Substitutions in a nanobody against a Leifsonia ABM domain protein

The target is an ABM domain-containing protein from Leifsonia shinshuensis. Its site is largely helical, with small nonpolar side chains set among aspartates and arginines.

Target sequence: MSVIVVMKVPVDVDVFMRTLTERADEYERMQALAQAAGGRSHRYATGDGSGFLIDEWTSVDAFKGFFRRDDVVAFMASVGVDTDAERLILIGDAIDSPDRYDLNPAPATARLATTAAPGGASTAP

Starting nanobody: QVQLQESGGGLVQPGGSLRLSCAASGSSISSSYVGWYRQPPGKQREWVATITKKGRKLYADSVKGRFAISRDNAKNTVYLQMNDLKPEDTAVYYCNAYGNGELSWGQGTQVTVSS

This is the structural model for those sequences.
């Protein structure tokens, strides 16, 4: 049984967006670490001075264990995430539905995504 | 823009100690995230330690209990105390700082641990 996780954190959006290009190899390394720890899909969004990740994980414990790792927290800080701020985390059991789909790359509807995120988690060191 | 300069590297025997400094100029790093990274010979750069803007200290598993990061805001400097050094700690050590929309890297200092 897998879970869908939405995590919202304060982030310097301009820094974060630049690092996605300038430090792509670090994101790819984090993706490999996340997949090994139970990450099954991963994507980002931004809005209102916040970053969002929308993930699927094999379990809640796998998600929590990964994001408590010192190396993961340090990477998040280095790309503009305010790791000292409180996070909002929403978790639900993953379900299938007849209207599930993904467009590659999926256009985000404004702030109300209603479908499962594609891809794996990506957090490079 | 902040400019960073590492110092304190050198040659040391296994079991020895060194203290690295990351001195900042141009702006304060007192509310910045400061990280230490190292690049061993022939390997990719790897994360070592970070001090967050609120002073939370984070360490790679390979250095926990041996290394200690600290910040002296009056000197605009972050330190890495490295104890019980091992040959595998041999690397060029870099600091970086993130704060106020800026990410800056130092130029590195060599640490060599050899018997």
């Amino acid at each position: 049984m897998s879970v869908i996780v939405v995590m919202k954190v304060p982030v310097d959006v301009d820094v974060f967006m630049r690092t996605l290009t300038e430090r792509a190899d670090e994101y790819e390394r984090m993706q490999a670490l996340a997949q090994a720890a139970g990450g099954r899909s991963h994507r980002y969004a931004t809005g209102d001075g916040s970053g969002f990740l929308i993930d699927e994980w094999t379990s809640v414990d796998a998600f929590k264990g990964f994001f408590r790792r010192d190396d993961v927290v340090a990477f998040m800080a280095s790309v503009g995430v305010d790791t000292d701020a409180e996070r909002l985390i929403l978790i639900g059991d993953a379900i299938d539905s007849p209207d599930r789909y993904d467009l590659n790359p999926a256009p985000a509807t404004a702030r109300l995504a209603t479908t499962a995120a594609p891809g794996g988690a990506s957090t490079a060191p | 823009q902040v400019q960073l300069q590492e110092s304190g590297g050198g040659l040391v025997q296994p079991g020895g100690s060194l203290r690295l400094s990351c001195a900042a100029s141009g702006s304060s790093i007192s509310s910045s995230y400061v990280g230490w990274y190292r690049q061993p010979p022939g390997k990719q750069r790897e994360w070592v330690a970070t001090i967050t803007k609120k002073g939370r200290k984070l360490y790679a598993d390979s250095v926990k209990g041996r290394f200690a990061i600290s910040r002296d805001n009056a000197k605009n400097t972050v330190y890495l105390q490295m104890n019980d050094l091992k040959p595998e700690d041999t690397a060029v050590y870099y600091c970086n700082a993130y704060g106020n929309g800026e990410l800056s890297w130092g130029q590195g200092t060599q640490v060599t641990v050899s018997s």

Numbering runs sequentially along each chain, without an antibody scheme. All structures and binding outcomes here are computational estimates, and none has been measured. Every substitution is in the nanobody, and each mutant is built from and compared with the incumbent, the best design so far.

Problem: What do p.Arg56Lys and p.Leu58Asn in CDR2 do?

Solution: Predicted affinity falls sharply. Arg56 only grazes the target, but Leu58 rests against target Asp70, Val73 and Ala74. The mutant has no reliable pose; polar asparagine may suit that patch poorly, though neither substitution is isolated.

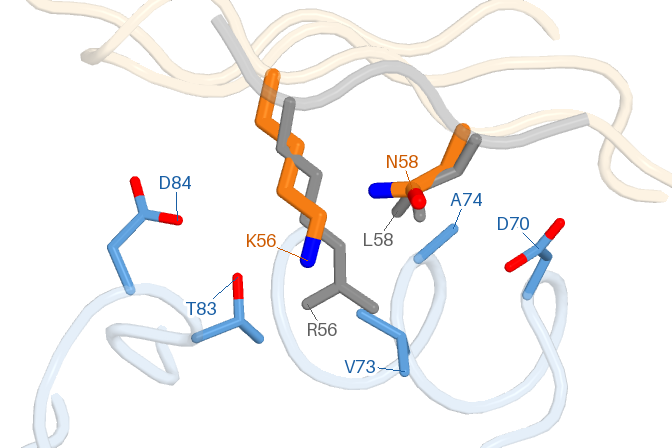
Substitutions p.Arg56Lys and p.Leu58Asn (old side chains gray, new orange) are shown with target Asp70, Val73, Ala74 and Asp84 (blue). Each close-up shows one of several predicted models, with close polar atoms joined by dashes; the text goes by what most predictions agree on, which may be fewer bonds.

Problem: How does p.Tyr98Phe in CDR3 fare?

Solution: Predicted binding is essentially unchanged, and the incumbent stays. Removing the hydroxyl costs a hydrogen bond to target Asp12, while the ring still meets target Val15 and Gly80. That bond apparently adds little.

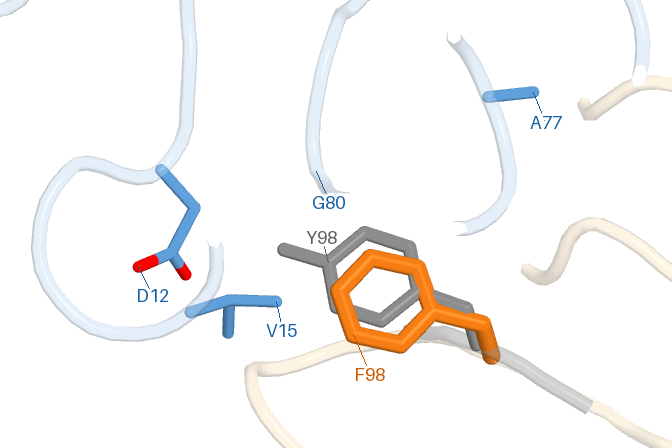
Substitution p.Tyr98Phe appears with target Asp12, Val15 and Gly80.

Problem: What follows from p.Tyr33Leu in CDR1 with p.Thr52His in CDR2?

Solution: The mutant ranks far worse and cannot be placed confidently. Tyr33 touches target Ala77 and hydrogen-bonds to Asp82 and the Thr83 backbone, while nanobody Thr52 bonds to target Asp84. Leucine lacks a hydroxyl and histidine is bulkier than threonine, so either could be responsible.

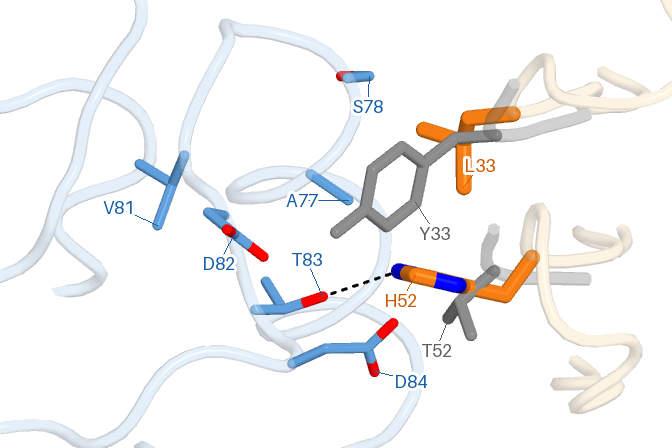
Substitutions p.Tyr33Leu and p.Thr52His appear with target Ala77, Asp82, Thr83 and Asp84.

Problem: What about p.Leu58Gly with p.Gly101Asp in CDR3?

Solution: The pair is predicted to destabilize the complex greatly, leaving no dependable pose. Glycine has no side chain to cover target Val73 and Ala74. Nanobody Gly101 lies near target Asp12, so an aspartate there might also be repelled.

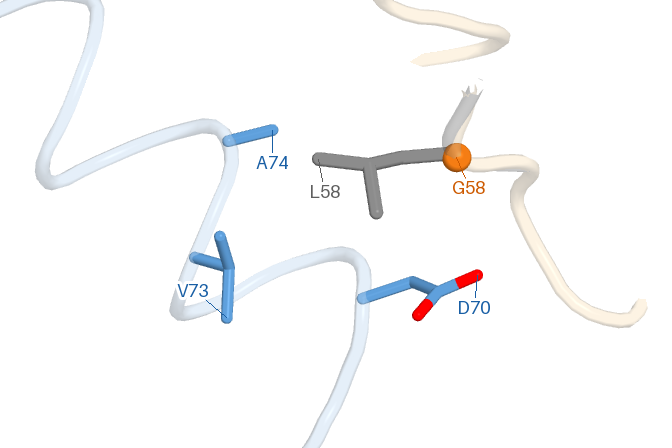
Substitution p.Leu58Gly is overlaid on the earlier pose, with target Asp70, Val73 and Ala74.

Problem: How do p.Lys53His and p.Leu58Tyr in CDR2 compare with the incumbent?

Solution: They give a much poorer predicted binder of uncertain placement. Mostly neutral histidine is unlikely to keep the salt bridge from Lys53 to target Asp82, and tyrosine may be too large for the leucine's spot.

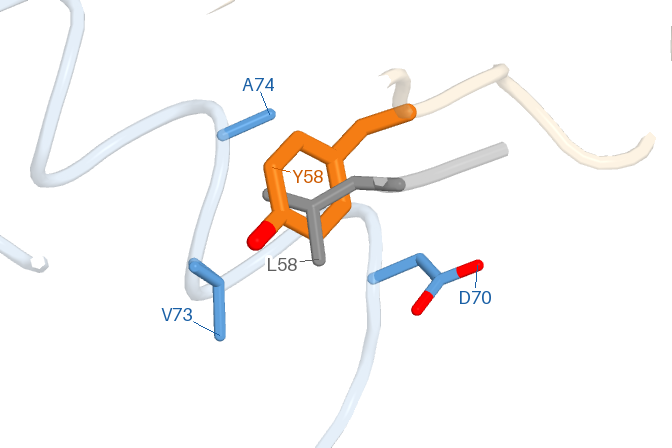
Target Asp70, Val73 and Ala74 are drawn beside p.Leu58Tyr.

Problem: What does p.Tyr59Asn in CDR2 do?

Solution: It ranks about the same and is not kept. Both residues hydrogen-bond to target Asp70 through their backbone, which probably explains why the side chain matters little.

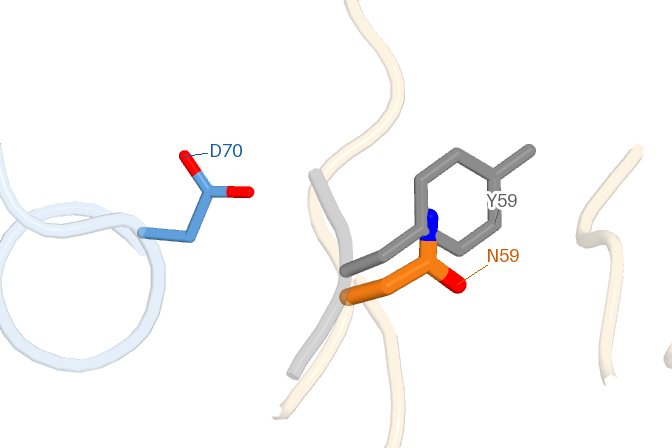
Substitution p.Tyr59Asn appears with target Asp70.

Problem: How does p.Leu58Pro fare alone?

Solution: Predicted binding is greatly reduced, with no trustworthy pose. This isolates position 58. Losing the leucine's fit against target Asp70, Val73 and Ala74 is a plausible cause, although proline may also distort the backbone.

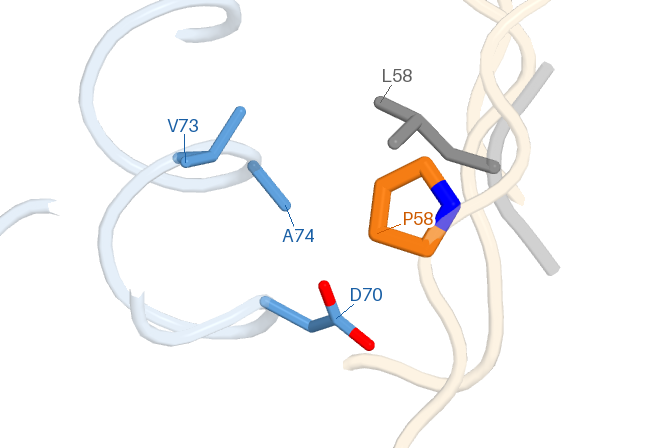
Target Asp70, Val73 and Ala74 are drawn beside p.Leu58Pro.

Problem: What happens with p.Tyr98Asn?

Solution: Predicted affinity rises sharply, and this mutant becomes the incumbent. Asn98 keeps the contact with target Val15, gives up Asp12 and Gly80, and hydrogen-bonds to the target backbone at Ala77 and Ser78. A short amide seems well suited to this helix end, offering bonds that phenylalanine cannot.

The pose also shifts. Nanobody Tyr33 gains contact with target Ser78, and nanobody Leu103 with target Arg18. Tyr33 loses its bonds to target Asp82 and Thr83, as does nanobody Tyr59 its bond to target Asp70.

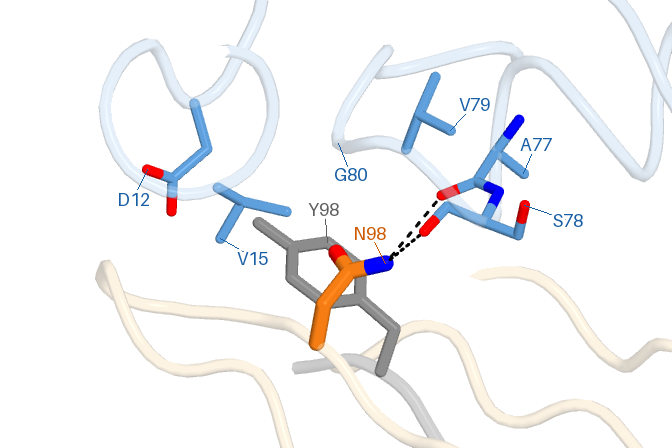
Substitution p.Tyr98Asn appears with target Asp12, Val15, Ala77 and Ser78.

Problem: What is the effect of p.Asn96Tyr in CDR3?

Solution: It is predicted to destabilize the complex severely. Asn96 only brushes target Arg23 and Ser78, yet the mutant finds no convincing pose. There may be no room for a ring here.

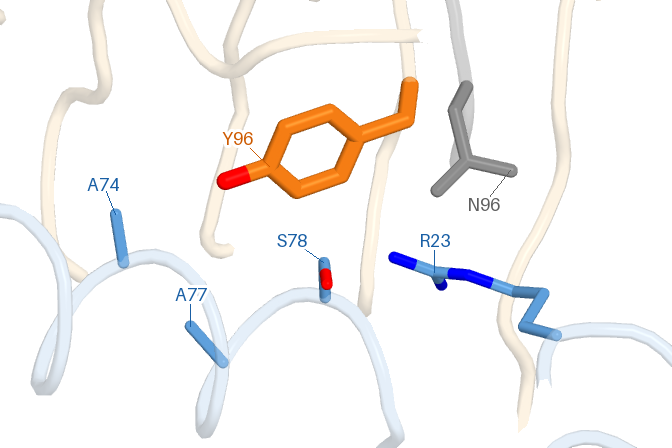
Substitution p.Asn96Tyr appears with target Arg23 and Ser78.

Problem: What about p.Tyr33Lys with p.Lys54Ile in CDR2?

Solution: This mutant ranks far worse, and its placement is unresolved. Tyr33 lies against target Ala77 and Ser78, while nanobody Lys54 meets target Asp84 through packing and a backbone hydrogen bond. Putting a charge against the helix, or removing one beside the aspartate, could each be costly.

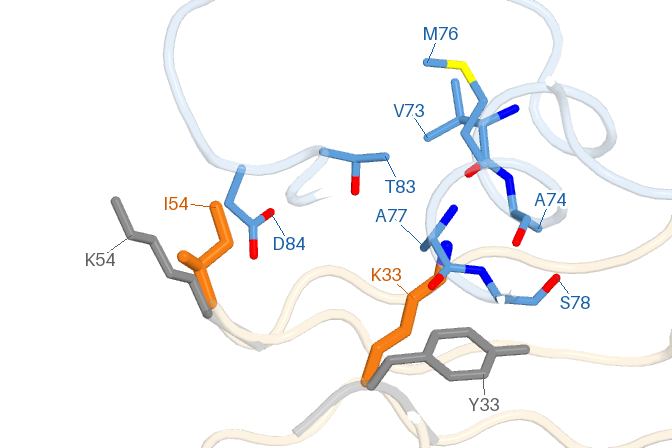
Substitutions p.Tyr33Lys and p.Lys54Ile are overlaid on the earlier pose, with target Ala77, Ser78 and Asp84.

Problem: How does p.Lys53His fare alongside p.Leu58Glu?

Solution: Predicted affinity falls steeply, and no reliable pose emerges. Lys53 now merely skims target Asp84, so suspicion leans toward Glu58, which would replace nonpolar packing with a negative charge beside target Asp70.

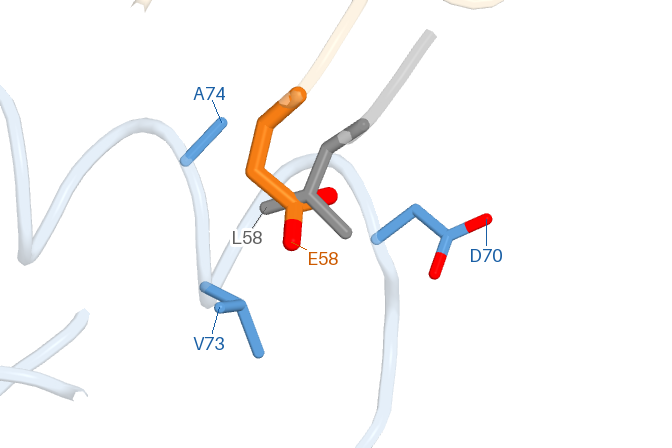
Target Asp70, Val73 and Ala74 are drawn beside p.Leu58Glu.

Problem: What do p.Asn98Ser and p.Asn100His in CDR3 do?

Solution: The mutant is a poorer predicted binder. Ser98 keeps the bond to the target Ala77 backbone but loses Ser78 and Val15, perhaps because it is too short. Position 100 grazes target Asp12 either way, though its effect cannot be separated. Nanobody Tyr33 trades target Ser78 for renewed bonds to Asp82 and Thr83, apparently without making up the loss.

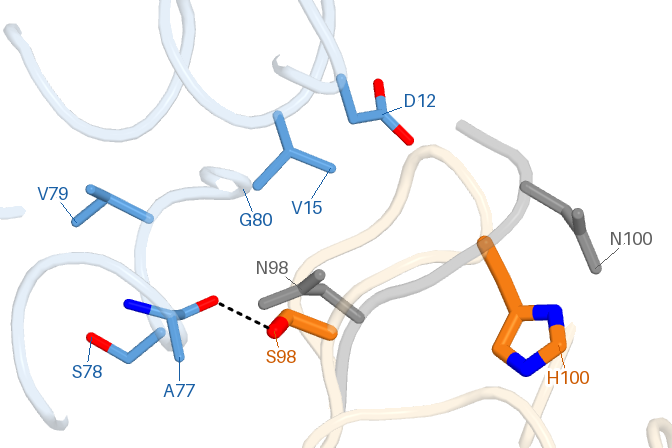
Substitutions p.Asn98Ser and p.Asn100His appear with target Asp12, Val15, Ala77 and Ser78.

Problem: What follows from p.Tyr33Val with p.Leu103His in CDR3?

Solution: Predicted binding is improved, and both substitutions join the incumbent. Val33 retains target Ala77 but loses Ser78. His103 keeps the leucine's contact with target Val15 and its backbone bond to Arg18, exchanges packing against Arg18 for Thr19, and adds a hydrogen bond to target Arg23. A ring that both packs and bonds may suit this mixed surface, but neither substitution is tested alone.

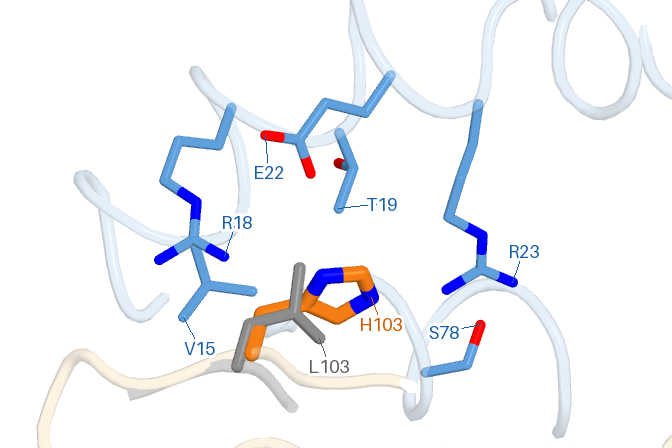
Substitution p.Leu103His appears with target Val15, Arg18, Thr19 and Arg23.

Problem: How do p.Ser31Asn in CDR1 and p.Glu102Gln in CDR3 fare?

Solution: Predicted affinity holds roughly level, so neither is kept. Position 31 has no stable target contact before or after. Glu102 brushes target Val15, and Gln102 adds only a faint touch on target Arg18.

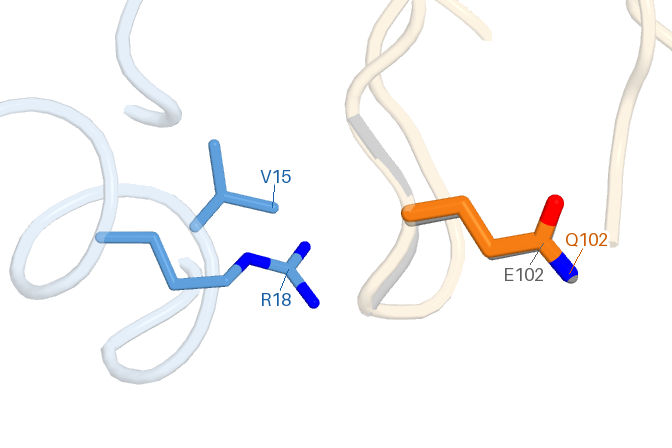
Substitution p.Glu102Gln appears with target Val15 and Arg18.

Problem: What if p.Glu102Gln accompanies p.Ser28Thr in CDR1?

Solution: The mutant ranks about level with the incumbent, which stays. Neither residue at position 28 engages the target steadily, and Gln102 again skims target Val15 and Arg18.

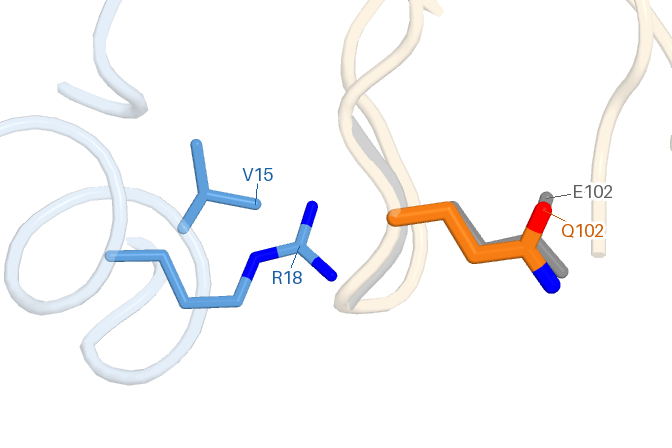
Target Val15 and Arg18 are drawn beside p.Glu102Gln.

Problem: What does p.Glu102Gln do alone?

Solution: Predicted binding is effectively unchanged, and Glu102 remains. Glutamine makes only glancing contact with target Asp12, Val15 and Arg18, suggesting that this negative charge matters little.

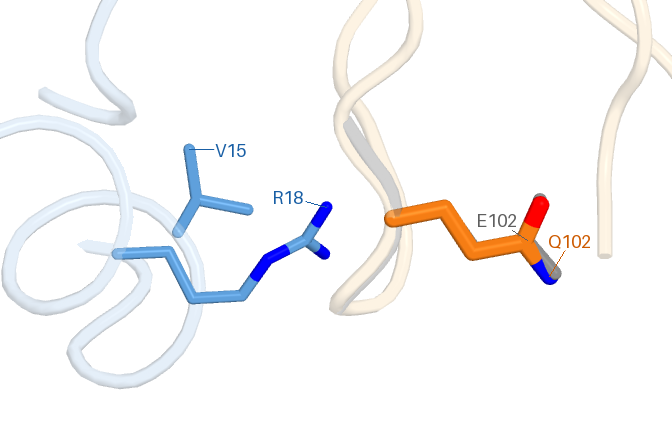
Substitution p.Glu102Gln is shown near target Val15 and Arg18.

Problem: What about p.Lys57Leu in CDR2 with p.Glu102Gln?

Solution: The result is a comparable predicted binder and is not adopted. Position 57 lacks a lasting target contact as lysine or leucine, and Gln102 stays at the fringe of the site.

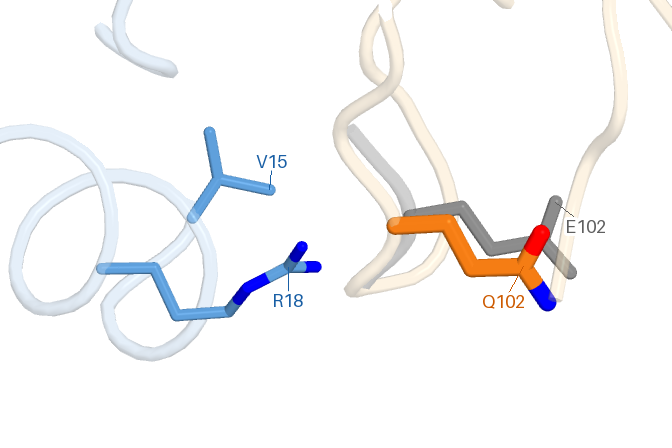
This view of p.Glu102Gln includes target Val15 and Arg18.

The best design carries p.Tyr33Val, p.Tyr98Asn and p.Leu103His, and is a far better predicted binder than the start, with a confidently modelled interface.

Final nanobody: QVQLQESGGGLVQPGGSLRLSCAASGSSISSSVVGWYRQPPGKQREWVATITKKGRKLYADSVKGRFAISRDNAKNTVYLQMNDLKPEDTAVYYCNANGNGEHSWGQGTQVTVSS

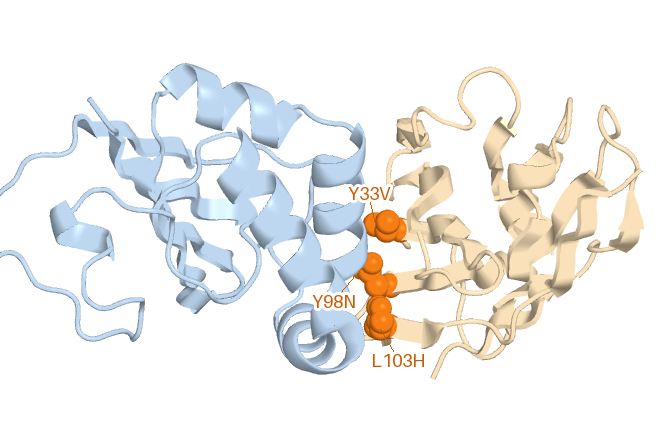
The whole final complex shows the target in pale blue, the nanobody in pale orange and side chains differing from the start as orange spheres.

For this target, the predictions favor leucine at nanobody position 58, which joins framework Trp47 against the target helix running through Asp70 and Ala74. They favor asparagine at 98 for bonding to the target backbone at Ala77 and Ser78. They also favor, as a pair, compact valine at 33 against target Ala77 and histidine at 103 reaching target Thr19 and Arg23.

Other modelled contacts surround these, though none is tested singly. Nanobody Thr52 and Lys54 engage target Asp84, nanobody Lys64 forms a salt bridge with target Asp70, and the Gly101 backbone bonds to target Asp12. Framework Tyr37 and Trp105 meet target Arg23, and framework Gln44 meets target Arg29.

The predictions argue against proline at 58 and tyrosine at 96. With less certainty, because they come from paired substitutions, they also disfavor other replacements of Leu58, leucine or lysine at 33, serine at 98, aspartate at 101 and the changes tried at 52 to 54. The substitutions tried at 28, 31, 57, 59 and 102 leave predicted binding about where it is.